Mutational analysis of an antibody Fv modelled against ribosomal protein bS16

The starting design is an antibody Fv of 236 residues whose heavy and light chains both rest on small ribosomal subunit protein bS16 from Candidatus Tagabacteria. All structures here are computed, and every effect on binding is assessed from those models rather than measured.

Target sequence: MLKIRLQRVGRSKDPSFRLILTDSRKPPRSGKRLELLGSYDARRGSPQFKTERIKHWLSKGAQTSETANNLLVDAKIIEGKKKKVR

Starting design: VH: QVHLVQSGAEVKEPGSSVTVSCKASGGSLEYVEISWVRQAPGQGLEWMGGIYLDDGQQTSAQRFQGRVTFTADESTTTVYMDLSSLRSDDTAVYYCARSGDDDDDDDDGDYLNALASWGQGTLVTVSS VL: EIVMTQSPATLSLSSGERATLSCRASRSVSIMLAWYQQKPGQAPRLLIYDASKRLTGFSARFAGSGSGTEFTLTISSLQSEDSAIYYCQQYFPVNNITFGQGTKVEIK

Modelled complex:
């Protein structure tokens, strides 16, 4: 199953994140990444997303993690309500 | 293992156009952006743009907008770069390259987003 | 556009010395920075991706570091086969890919 999720990268004191397309059977930090869809560093600026590639994969049935859903809603790439994040 | 094979060298007149082909084989092709990078003699690398083989989405570098067009033929796993209105300073080696995906079972290749595989290059000479 | 600036332009060292190559980005690229080695008449070879991850096939003498805007490639004991031009390249999403202008490494 294809999934769009965040991958944490960088150091614990200066973290950044990548939005990635993955196979649901792979671990997120060190696992197989199919496609890089975006990156953000909340301390240094707004998220940067490959909007049309994200929409392409959503149209193919890719699922989003709760955090990825909320970022995409905030970026107005998808419509919907934000989900509670643990 | 990913292989990129490019069409052969070309000699062109100023004002004409050139099409360079790049055939991809090996690895997964569904997630693949093929980038085009050129290098003038004795100069550095210059990204021209890229195209996704699966859906044809493309981007071109601002300095080439209006002159470069990419196309993809998924059935033959081939992408094409068309550069128009050629000038003598377009003389360069043109490379196609792709982000990481390789055939082995090691996951490292599939998550590389740098240009992991490169074609052999195509010399395009624009005579003055 | 994100401008990548490399220094020095040329690095002439004796065999066995430590080479240090710098790459600076005009805006943060997080860790989305690659290094390439190019020898005359050849296509570039990917050496390091994600700032610090070295490809198999390159010696542990090669090490990459940095994040954000400042990146370094270090060759811990320079050998004759390391003579080449080294390019850094950012692949931050939605920004166009850009390369640095290159650093030529040569053996005295």
């Amino acid at each position: 199953m294809l999934k769009i999720r965040l991958q944490r990268v960088g150091r614990s004191k200066d973290p950044s994140f990548r939005l990635i397309l993955t196979d649901s059977r792979k671990p997120p930090r060190s696992g197989k990444r199919l496609e890089l869809l975006g990156s953000y560093d909340a301390r240094r600026g707004s998220p940067q997303f490959k909007t049309e590639r994200i929409k392409h994969w959503l149209s193919k049935g890719a699922q989003t993690s709760e955090t990825a859903n909320n970022l995409l809603v905030d970026a107005k790439i998808i419509e919907g309500k934000k989900k509670k994040v643990r | 293992q990913v292989h990129l094979v490019q069409s052969g060298a070309e000699v062109k007149e100023p004002g004409s156009s050139v099409t360079v082909s790049c055939k991809a084989s090996g690895g997964s092709l569904e997630y693949v952006e093929i980038s085009w990078v050129r290098q003038a003699p004795g100069q550095g690398l210059e990204w021209m743009g890229g195209i996704y083989l699966d859906d044809g989405q493309q981007t071109s570098a601002q300095r080439f907008q209006g002159r470069v067009t990419f196309t993809a033929d998924e059935s033959t796993t081939t992408v094409y770069m068309d550069l128009s209105s050629l000038r003598s300073d377009d003389t360069a080696v043109y490379y196609c390259a792709r982000s990481g995906d390789d055939d082995d079972d090691d996951d490292d290749g599939d998550y590389l987003n740098a240009l992991a595989s490169w074609g052999q290059g195509t010399l395009v000479t624009v005579s003055s | 556009e994100i401008v990548m600036t490399q220094s020095p332009a040329t690095l002439s060292l004796s065999s066995g010395e430590r080479a240090t190559l710098s790459c600076r980005a005009s805006r943060s690229v997080s860790i989305m920075l690659a290094w390439y080695q190019q020898k005359p008449g050849q296509a570039p070879r990917l050496l390091i991706y994600d700032a610090s991850k070295r490809l198999t096939g390159f010696s542990a003498r090669f090490a990459g570091s940095g994040s954000g805007t400042e990146f370094t490639l270090t060759i811990s004991s320079l050998q004759s086969e390391d003579s080449a031009i080294y390019y850094c390249q950012q692949y931050f999403p939605v920004n166009n890919i850009t390369f640095g202008q290159g650093t030529k490494v040569e053996i005295k």

Binder residues carry the prefix H: or L: for the heavy or light chain, and target residues have none. Numbering is sequential along each chain and follows no antibody scheme.

The heavy chain lies against a helix of the target. H:Tyr31 packs on Trp57 and the neighbouring strand residues Leu21 and Leu34, while H:Glu33 forms a salt bridge with Lys50, and H:Asp54 and H:Asp55 pair with Arg53. The light chain covers strand residues including Val9, Ser16, Arg18 and Ser39, with L:Asp50 bridging to Arg18 and CDR-L3 reaching the loop from Gln48 to Lys50. Each mutant is made from, and compared with, the best design so far, called the incumbent.

1. H:D55S, in CDR-H2, is predicted to be tolerated, with little change in binding. The aspartate forms a salt bridge with Arg53 and packs on His56, whereas serine keeps only a hydrogen bond to Arg53. H:Gln57 also loses its packing on that arginine. A charge seems dispensable here, perhaps because H:Asp54 already offers Arg53 an acidic partner. The starting design remains the incumbent.

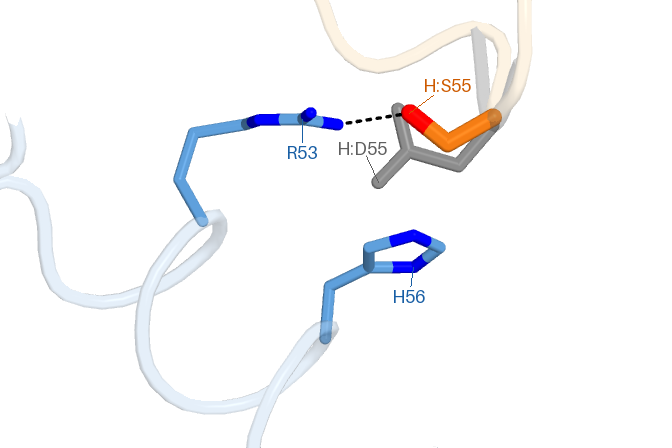
H:D55S beside target Arg53 and His56, with the old side chain in gray, the new one in orange and target residues in blue. Only one of the repeated predictions is pictured each time, with dashes for its possible hydrogen bonds; only those that persist from model to model count as bonds in the text.

2. L:M32S, in CDR-L1, is predicted to diminish binding severely. Methionine packs on Arg18 and Ser39, and with serine in its place the complex cannot be modelled with confidence. The long, flexible side chain probably fills space over the target's strands that serine is too short to reach. Methionine is retained.

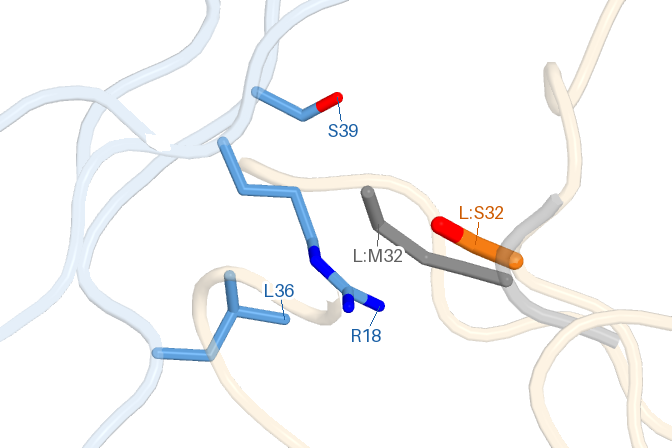
L:M32S, laid onto the earlier design's pose, with target Arg18, Leu36 and Ser39.

3. The CDR-H3 mutation H:Y111Q is predicted to be neutral. Neither tyrosine nor glutamine makes a consistent contact with the target, so the exchange has little to disturb. The adjacent H:Leu112 gains packing on Glu35 without evident benefit, and the mutation is not adopted.

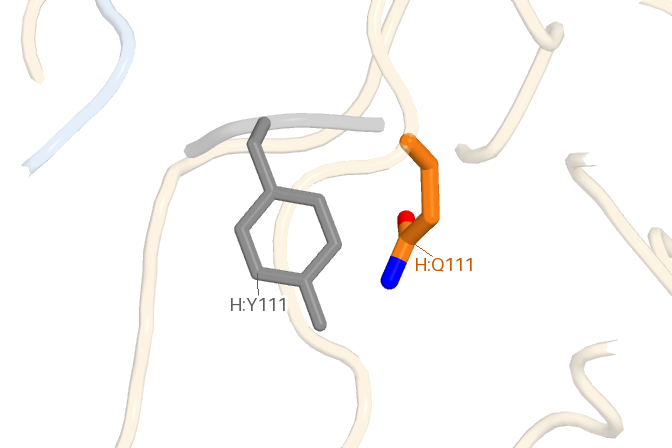
H:Y111Q, with the old binder laid onto the new pose and no target residue near enough to draw.

4. Together, H:Y31D/H:Y52R/H:D54E are predicted to be highly damaging. In the incumbent, H:Tyr31 of CDR-H1 covers Leu21, Leu34 and Trp57. In CDR-H2, H:Tyr52 hydrogen-bonds to Lys50 and packs on Arg53, while H:Asp54 engages Arg53 and His56. The mutant yields no reliable pose. Putting an acid on a hydrophobic patch and an arginine among basic residues could each be costly, but this mutant cannot separate the three effects, and it is discarded.

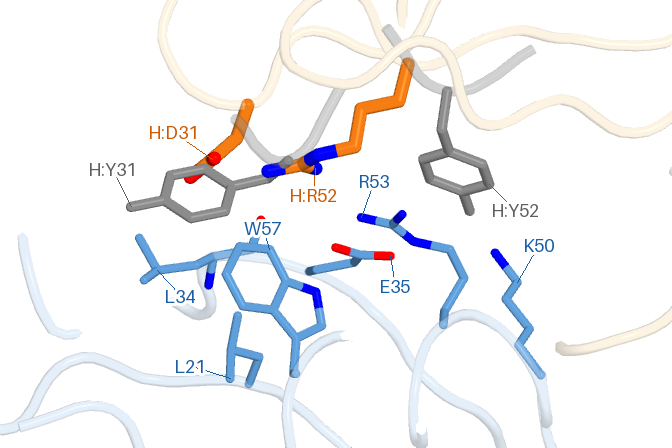
H:Y31D and H:Y52R with target Leu21, Leu34, Glu35, Lys50, Arg53 and Trp57.

5. H:Q57I, in CDR-H2, is predicted to boost binding. Glutamine packs on Glu52 and Arg53 and hydrogen-bonds to the Glu52 backbone. Isoleucine gives up the hydrogen bond but keeps the packing. Even charged residues have nonpolar stems, and a branched hydrocarbon may cover these at less cost than an amide that must shed its water. This mutant becomes the incumbent.

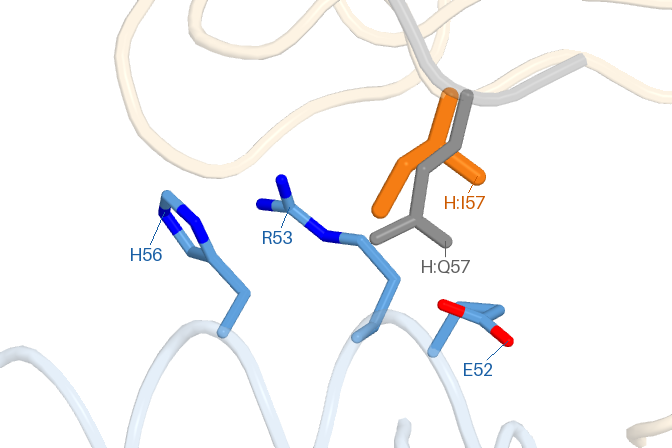
H:Q57I beside target Glu52, Arg53 and His56.

6. H:G109L, in CDR-H3, is predicted to be advantageous. Glycine only grazes Arg33, and leucine has no lasting contact of its own. The new contacts belong to H:Tyr111, which now hydrogen-bonds to Gln7 and packs on Ile20 and Glu35. The effect therefore seems indirect, possibly because replacing a flexible glycine restricts the shapes the loop can take. The leucine is carried forward.

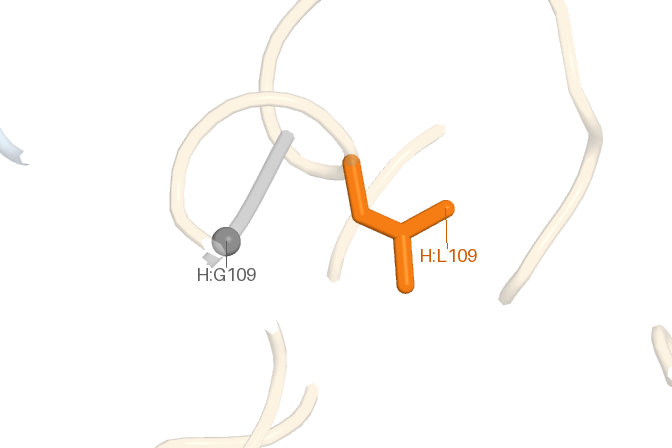
H:G109L, with the old binder laid onto the new pose and no target residue within drawing range.

7. The combination H:D101N/H:N113G/L:P93D is predicted to boost binding. In CDR-H3, position 101 stays clear of the target as either residue, and glycine at 113 brushes Leu36 just as asparagine does. In CDR-L3, L:Pro93 by this stage only skims Ser39 and Gln48, whereas L:Asp93 packs on Gln48. L:Met32 also extends its packing to Leu36. These modest shifts do not reveal which mutation is responsible, and all three pass into the new incumbent.

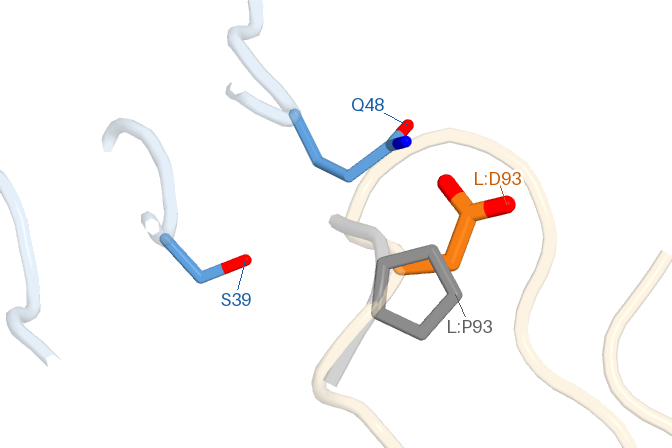
L:P93D beside target Ser39 and Gln48.

8. For H:D108N/H:D110R/H:Y111P, all in CDR-H3, binding is predicted to be essentially unchanged. H:Asp108 loses its salt bridge with Arg33, and proline abandons the packing that H:Tyr111 now makes on Arg33, Leu34 and Glu35. Arginine at 110 comes into slight contact with Arg33, where aspartate has none. Meanwhile H:Asn101 packs on Leu34 and H:Asp102 hydrogen-bonds to the Arg33 backbone. The loop appears able to trade one set of contacts for another, and the incumbent stands.

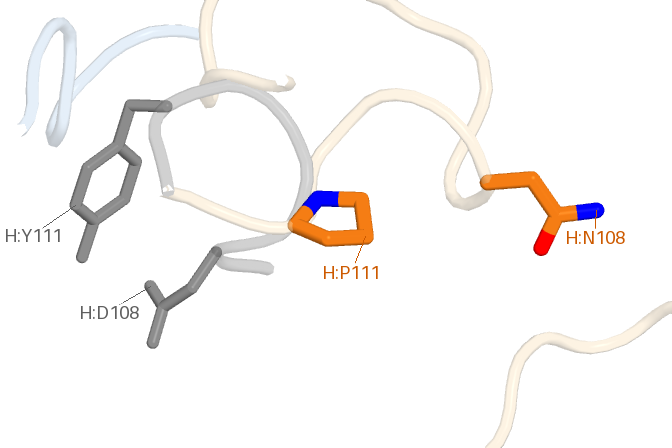
H:Y111P and H:D108N, with the old binder laid onto the new pose and no target residue close enough to show.

9. On its own, H:D110R is predicted to be tolerated, with no clear gain. The aspartate has no stable partner, while the arginine hydrogen-bonds to the backbone of Arg33. Elsewhere, L:Ser28 gains packing on Arg44. That a charge reversal matters so little suggests an exposed position at the edge of the interface. Aspartate is kept.

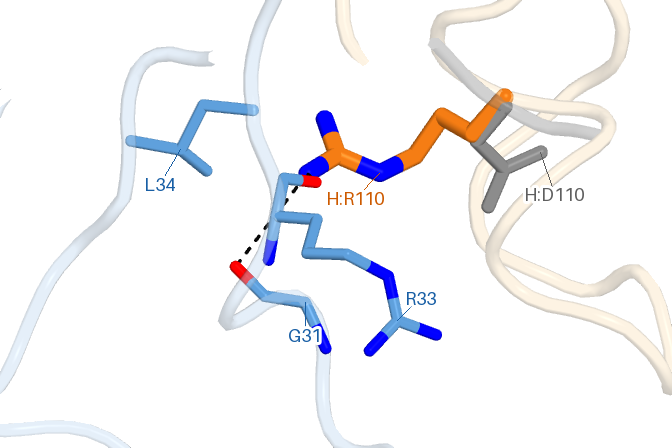
H:D110R with target Gly31, Arg33 and Leu34.

10. L:M32R is predicted to be severely damaging. Methionine packs on Arg18, Leu36 and Ser39, but arginine retains only the Arg18 contact and brings a second positive charge close to it. Considered alongside the serine mutant, this suggests that length alone is insufficient and that the site needs a side chain both long and nonpolar. The incumbent is unchanged.

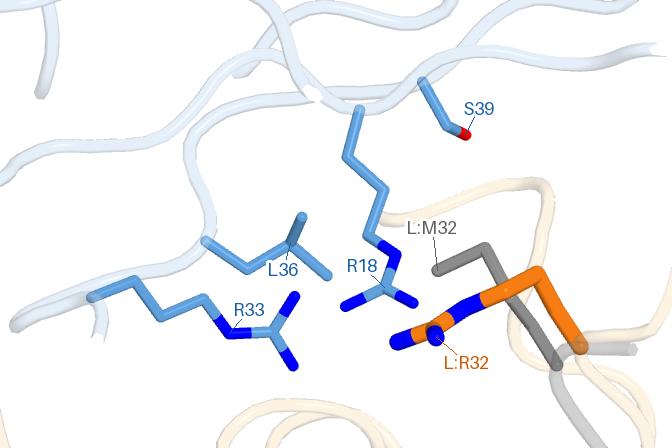
L:M32R with target Arg18, Arg33, Leu36 and Ser39.

11. L:D93S is predicted to have no appreciable effect. Serine makes only marginal contact with Gln48, on which the aspartate packs, but the neighbouring L:Phe92 picks up packing there and H:Asp110 forms a salt bridge with Arg33. The gain in mutant 7 is thus unlikely to depend on a negative charge at this position. L:Asp93 nevertheless stays.

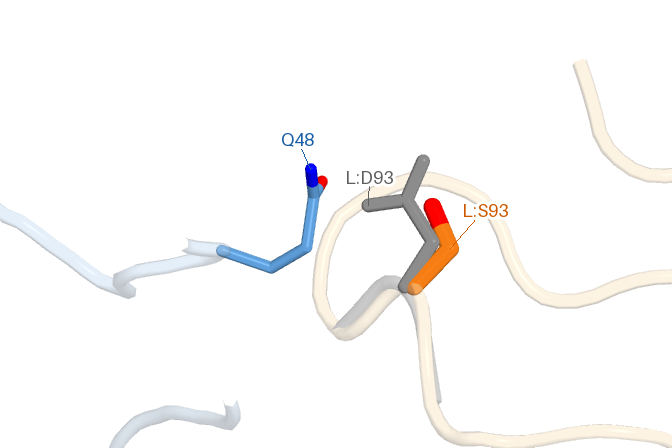
L:D93S beside target Gln48.

12. In CDR-L1, L:S30D is predicted to diminish binding sharply. Serine hydrogen-bonds to Ser16, whereas aspartate finds no consistent partner and the Fv shifts on the target. A carboxylate may be hard to accommodate in this spot, being costly to strip of water and lying in the vicinity of Asp41, although the shifted pose leaves the cause uncertain. Serine is retained.

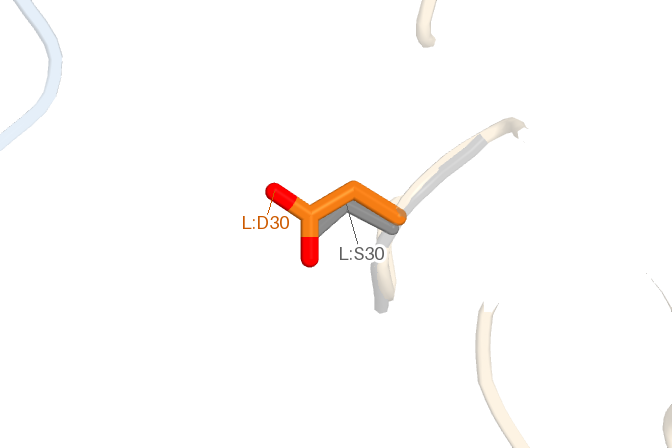
L:S30D, with the old binder laid onto the new pose and no target residue near enough to draw.

13. The mutant H:Y31W/L:R27K/L:S30I is predicted to be damaging. Tryptophan keeps the tyrosine's contacts with Leu34 and Trp57 but exchanges Leu21 for Glu35. In CDR-L1, lysine loses the packing that L:Arg27 makes on Arg44 despite their like charges, and isoleucine replaces the Ser16 hydrogen bond with packing on Val9, Ser16 and Asp41. H:Tyr52 gains a hydrogen bond to Glu35, and L:Phe92 takes over Gln48 from L:Asp93. Either bulkier residue might fit poorly, but no single mutation can be blamed, and none is kept.

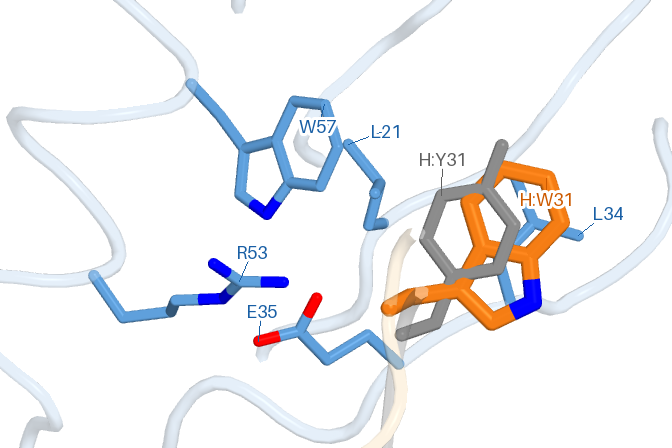
H:Y31W with target Leu21, Leu34, Glu35, Arg53 and Trp57.

14. H:Y52T/H:D108W/L:Y91S is predicted to diminish binding. Threonine still packs on Arg53 but does not reach Lys50 as H:Tyr52 does. Tryptophan exchanges the Arg33 salt bridge for packing on Arg29, and serine loses the light contact of L:Tyr91, in CDR-L3, with Arg18 and Leu36. L:Met32 also leaves Leu36, while L:Phe92 gains Gln48. Since mutant 8 does without the same salt bridge, the removal of the tyrosines is a plausible cause, though it is not isolated. The incumbent holds.

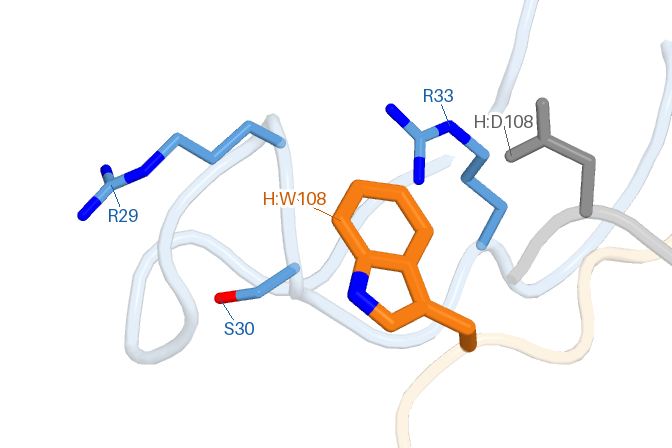
H:D108W, with the old binder laid onto the new pose, and target Arg29, Ser30 and Arg33.

15. Taken alone, H:Y31D is predicted to be damaging. Aspartate still touches Trp57, but it loses the tyrosine's packing on Leu21 and Leu34 and places a negative charge near Glu35. A new hydrogen bond from H:Tyr52 to Glu35 evidently does not compensate. The patch seems to suit the broad, uncharged ring of tyrosine, which is retained. The loss is smaller than in mutant 4, which includes this mutation.

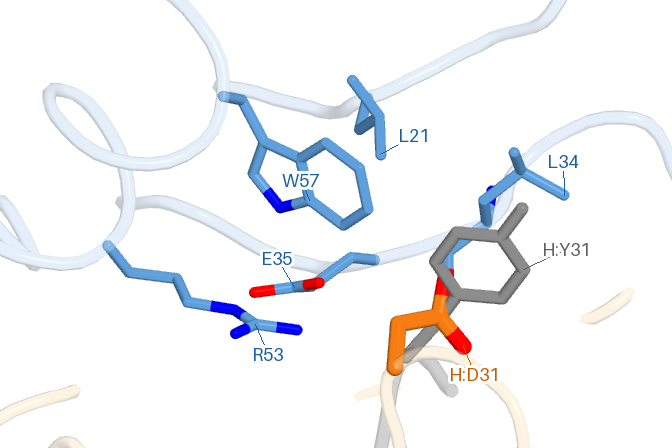
H:Y31D with target Leu21, Leu34, Glu35, Arg53 and Trp57.

16. H:Y52R by itself is predicted to diminish binding greatly. Tyrosine packs on Lys50 and Arg53. Arginine leaves Lys50 and forms a salt bridge with Glu35, but it also sets its charge against Arg53. The salt bridge from H:Asp54 to Arg53 disappears, as does the packing of H:Tyr31 on Leu21 and of L:Val94 on Gln48. New packing by H:Ile57 on His56 and L:Phe92 on Gln48 does not make up for this. The added cation probably disrupts the network around Arg53, and it could explain much of the result for mutant 4. Tyrosine stays.

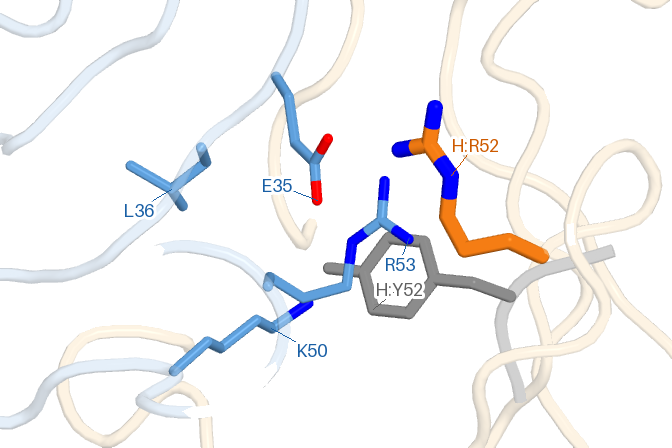
H:Y52R with target Glu35, Leu36, Lys50 and Arg53.

17. L:S30V is predicted to be tolerated, leaving binding about the same. Valine packs on Ser16 in place of the serine's hydrogen bond. That bond therefore appears replaceable, and the penalty for aspartate in mutant 12 more likely reflects its charge. With no advantage to valine, the incumbent keeps serine.

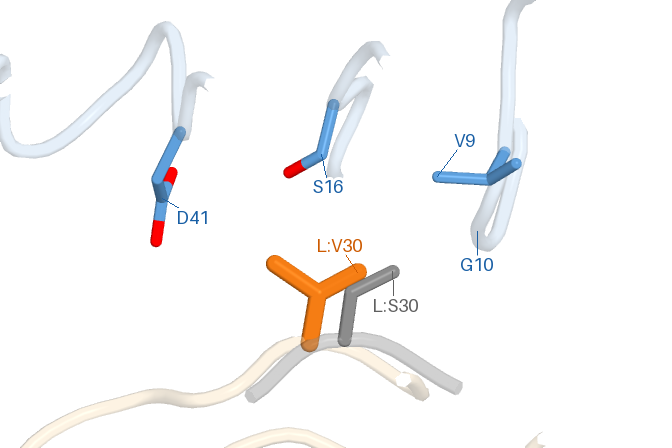
L:S30V with target Val9, Gly10, Ser16 and Asp41.

18. H:Y111N is predicted to be neutral. Tyrosine lies across Arg33, Leu34 and Glu35, while asparagine packs on Leu34 alone and hydrogen-bonds to its backbone. As with the glutamine and proline mutants, the ring seems unnecessary, which also cautions against crediting the gain in mutant 6 to its contacts. The mutation is not adopted.

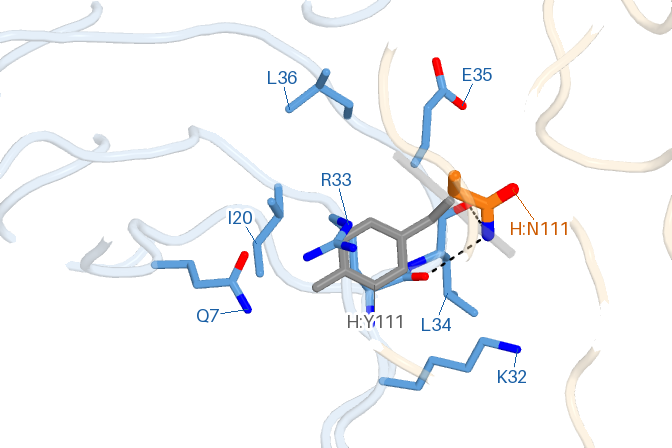
H:Y111N with target Gln7, Ile20, Lys32, Arg33, Leu34, Glu35 and Leu36.

The best design overall is mutant 7, which carries H:Q57I/H:D101N/H:G109L/H:N113G/L:P93D. Its interface is modelled with confidence, and it is predicted to bind far better than the starting design.

Final design: VH: QVHLVQSGAEVKEPGSSVTVSCKASGGSLEYVEISWVRQAPGQGLEWMGGIYLDDGIQTSAQRFQGRVTFTADESTTTVYMDLSSLRSDDTAVYYCARSGNDDDDDDDLDYLGALASWGQGTLVTVSS VL: EIVMTQSPATLSLSSGERATLSCRASRSVSIMLAWYQQKPGQAPRLLIYDASKRLTGFSARFAGSGSGTEFTLTISSLQSEDSAIYYCQQYFDVNNITFGQGTKVEIK

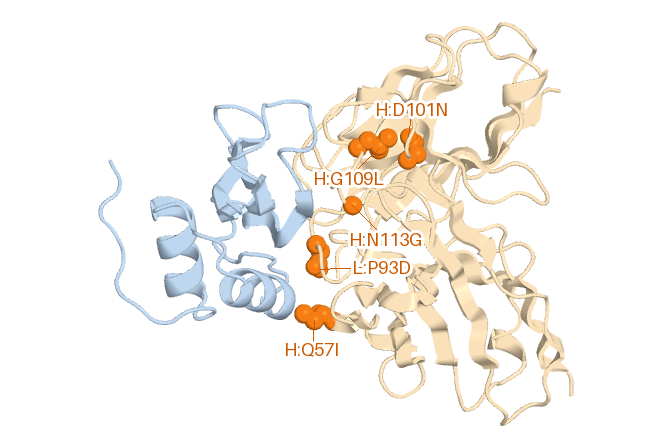
The whole final complex, with the target in pale blue, the binder in pale orange and side chains that differ from the start as orange spheres.

The predictions favor an interface carried by uncharged side chains at three positions: a tyrosine at H:31 over Leu21, Leu34 and Trp57, a tyrosine at H:52 against Lys50 and Arg53, and a long nonpolar methionine at L:32 over Arg18, Leu36 and Ser39. They also favor isoleucine over glutamine at H:57, beside Glu52, and a small neutral residue such as serine or valine at L:30, beside Ser16. Around these, H:Glu33, H:Asp54 and L:Asp50 pair with Lys50, Arg53 and Arg18, and L:Phe92 and L:Val94 pack and make backbone hydrogen bonds at Ser39 and Lys50, although none of these residues is tested alone. In CDR-H3, leucine is preferred to glycine at H:109, while H:110 and H:111 accept varied side chains, and H:55 and L:93 accept serine.

The changes that the predictions disfavor are shortening L:Met32, placing arginine at L:32 or H:52 next to the target's own arginines, and placing aspartate at H:31 or L:30. Although the target presents many basic residues, the models reward a negative charge only if its immediate surroundings suit it.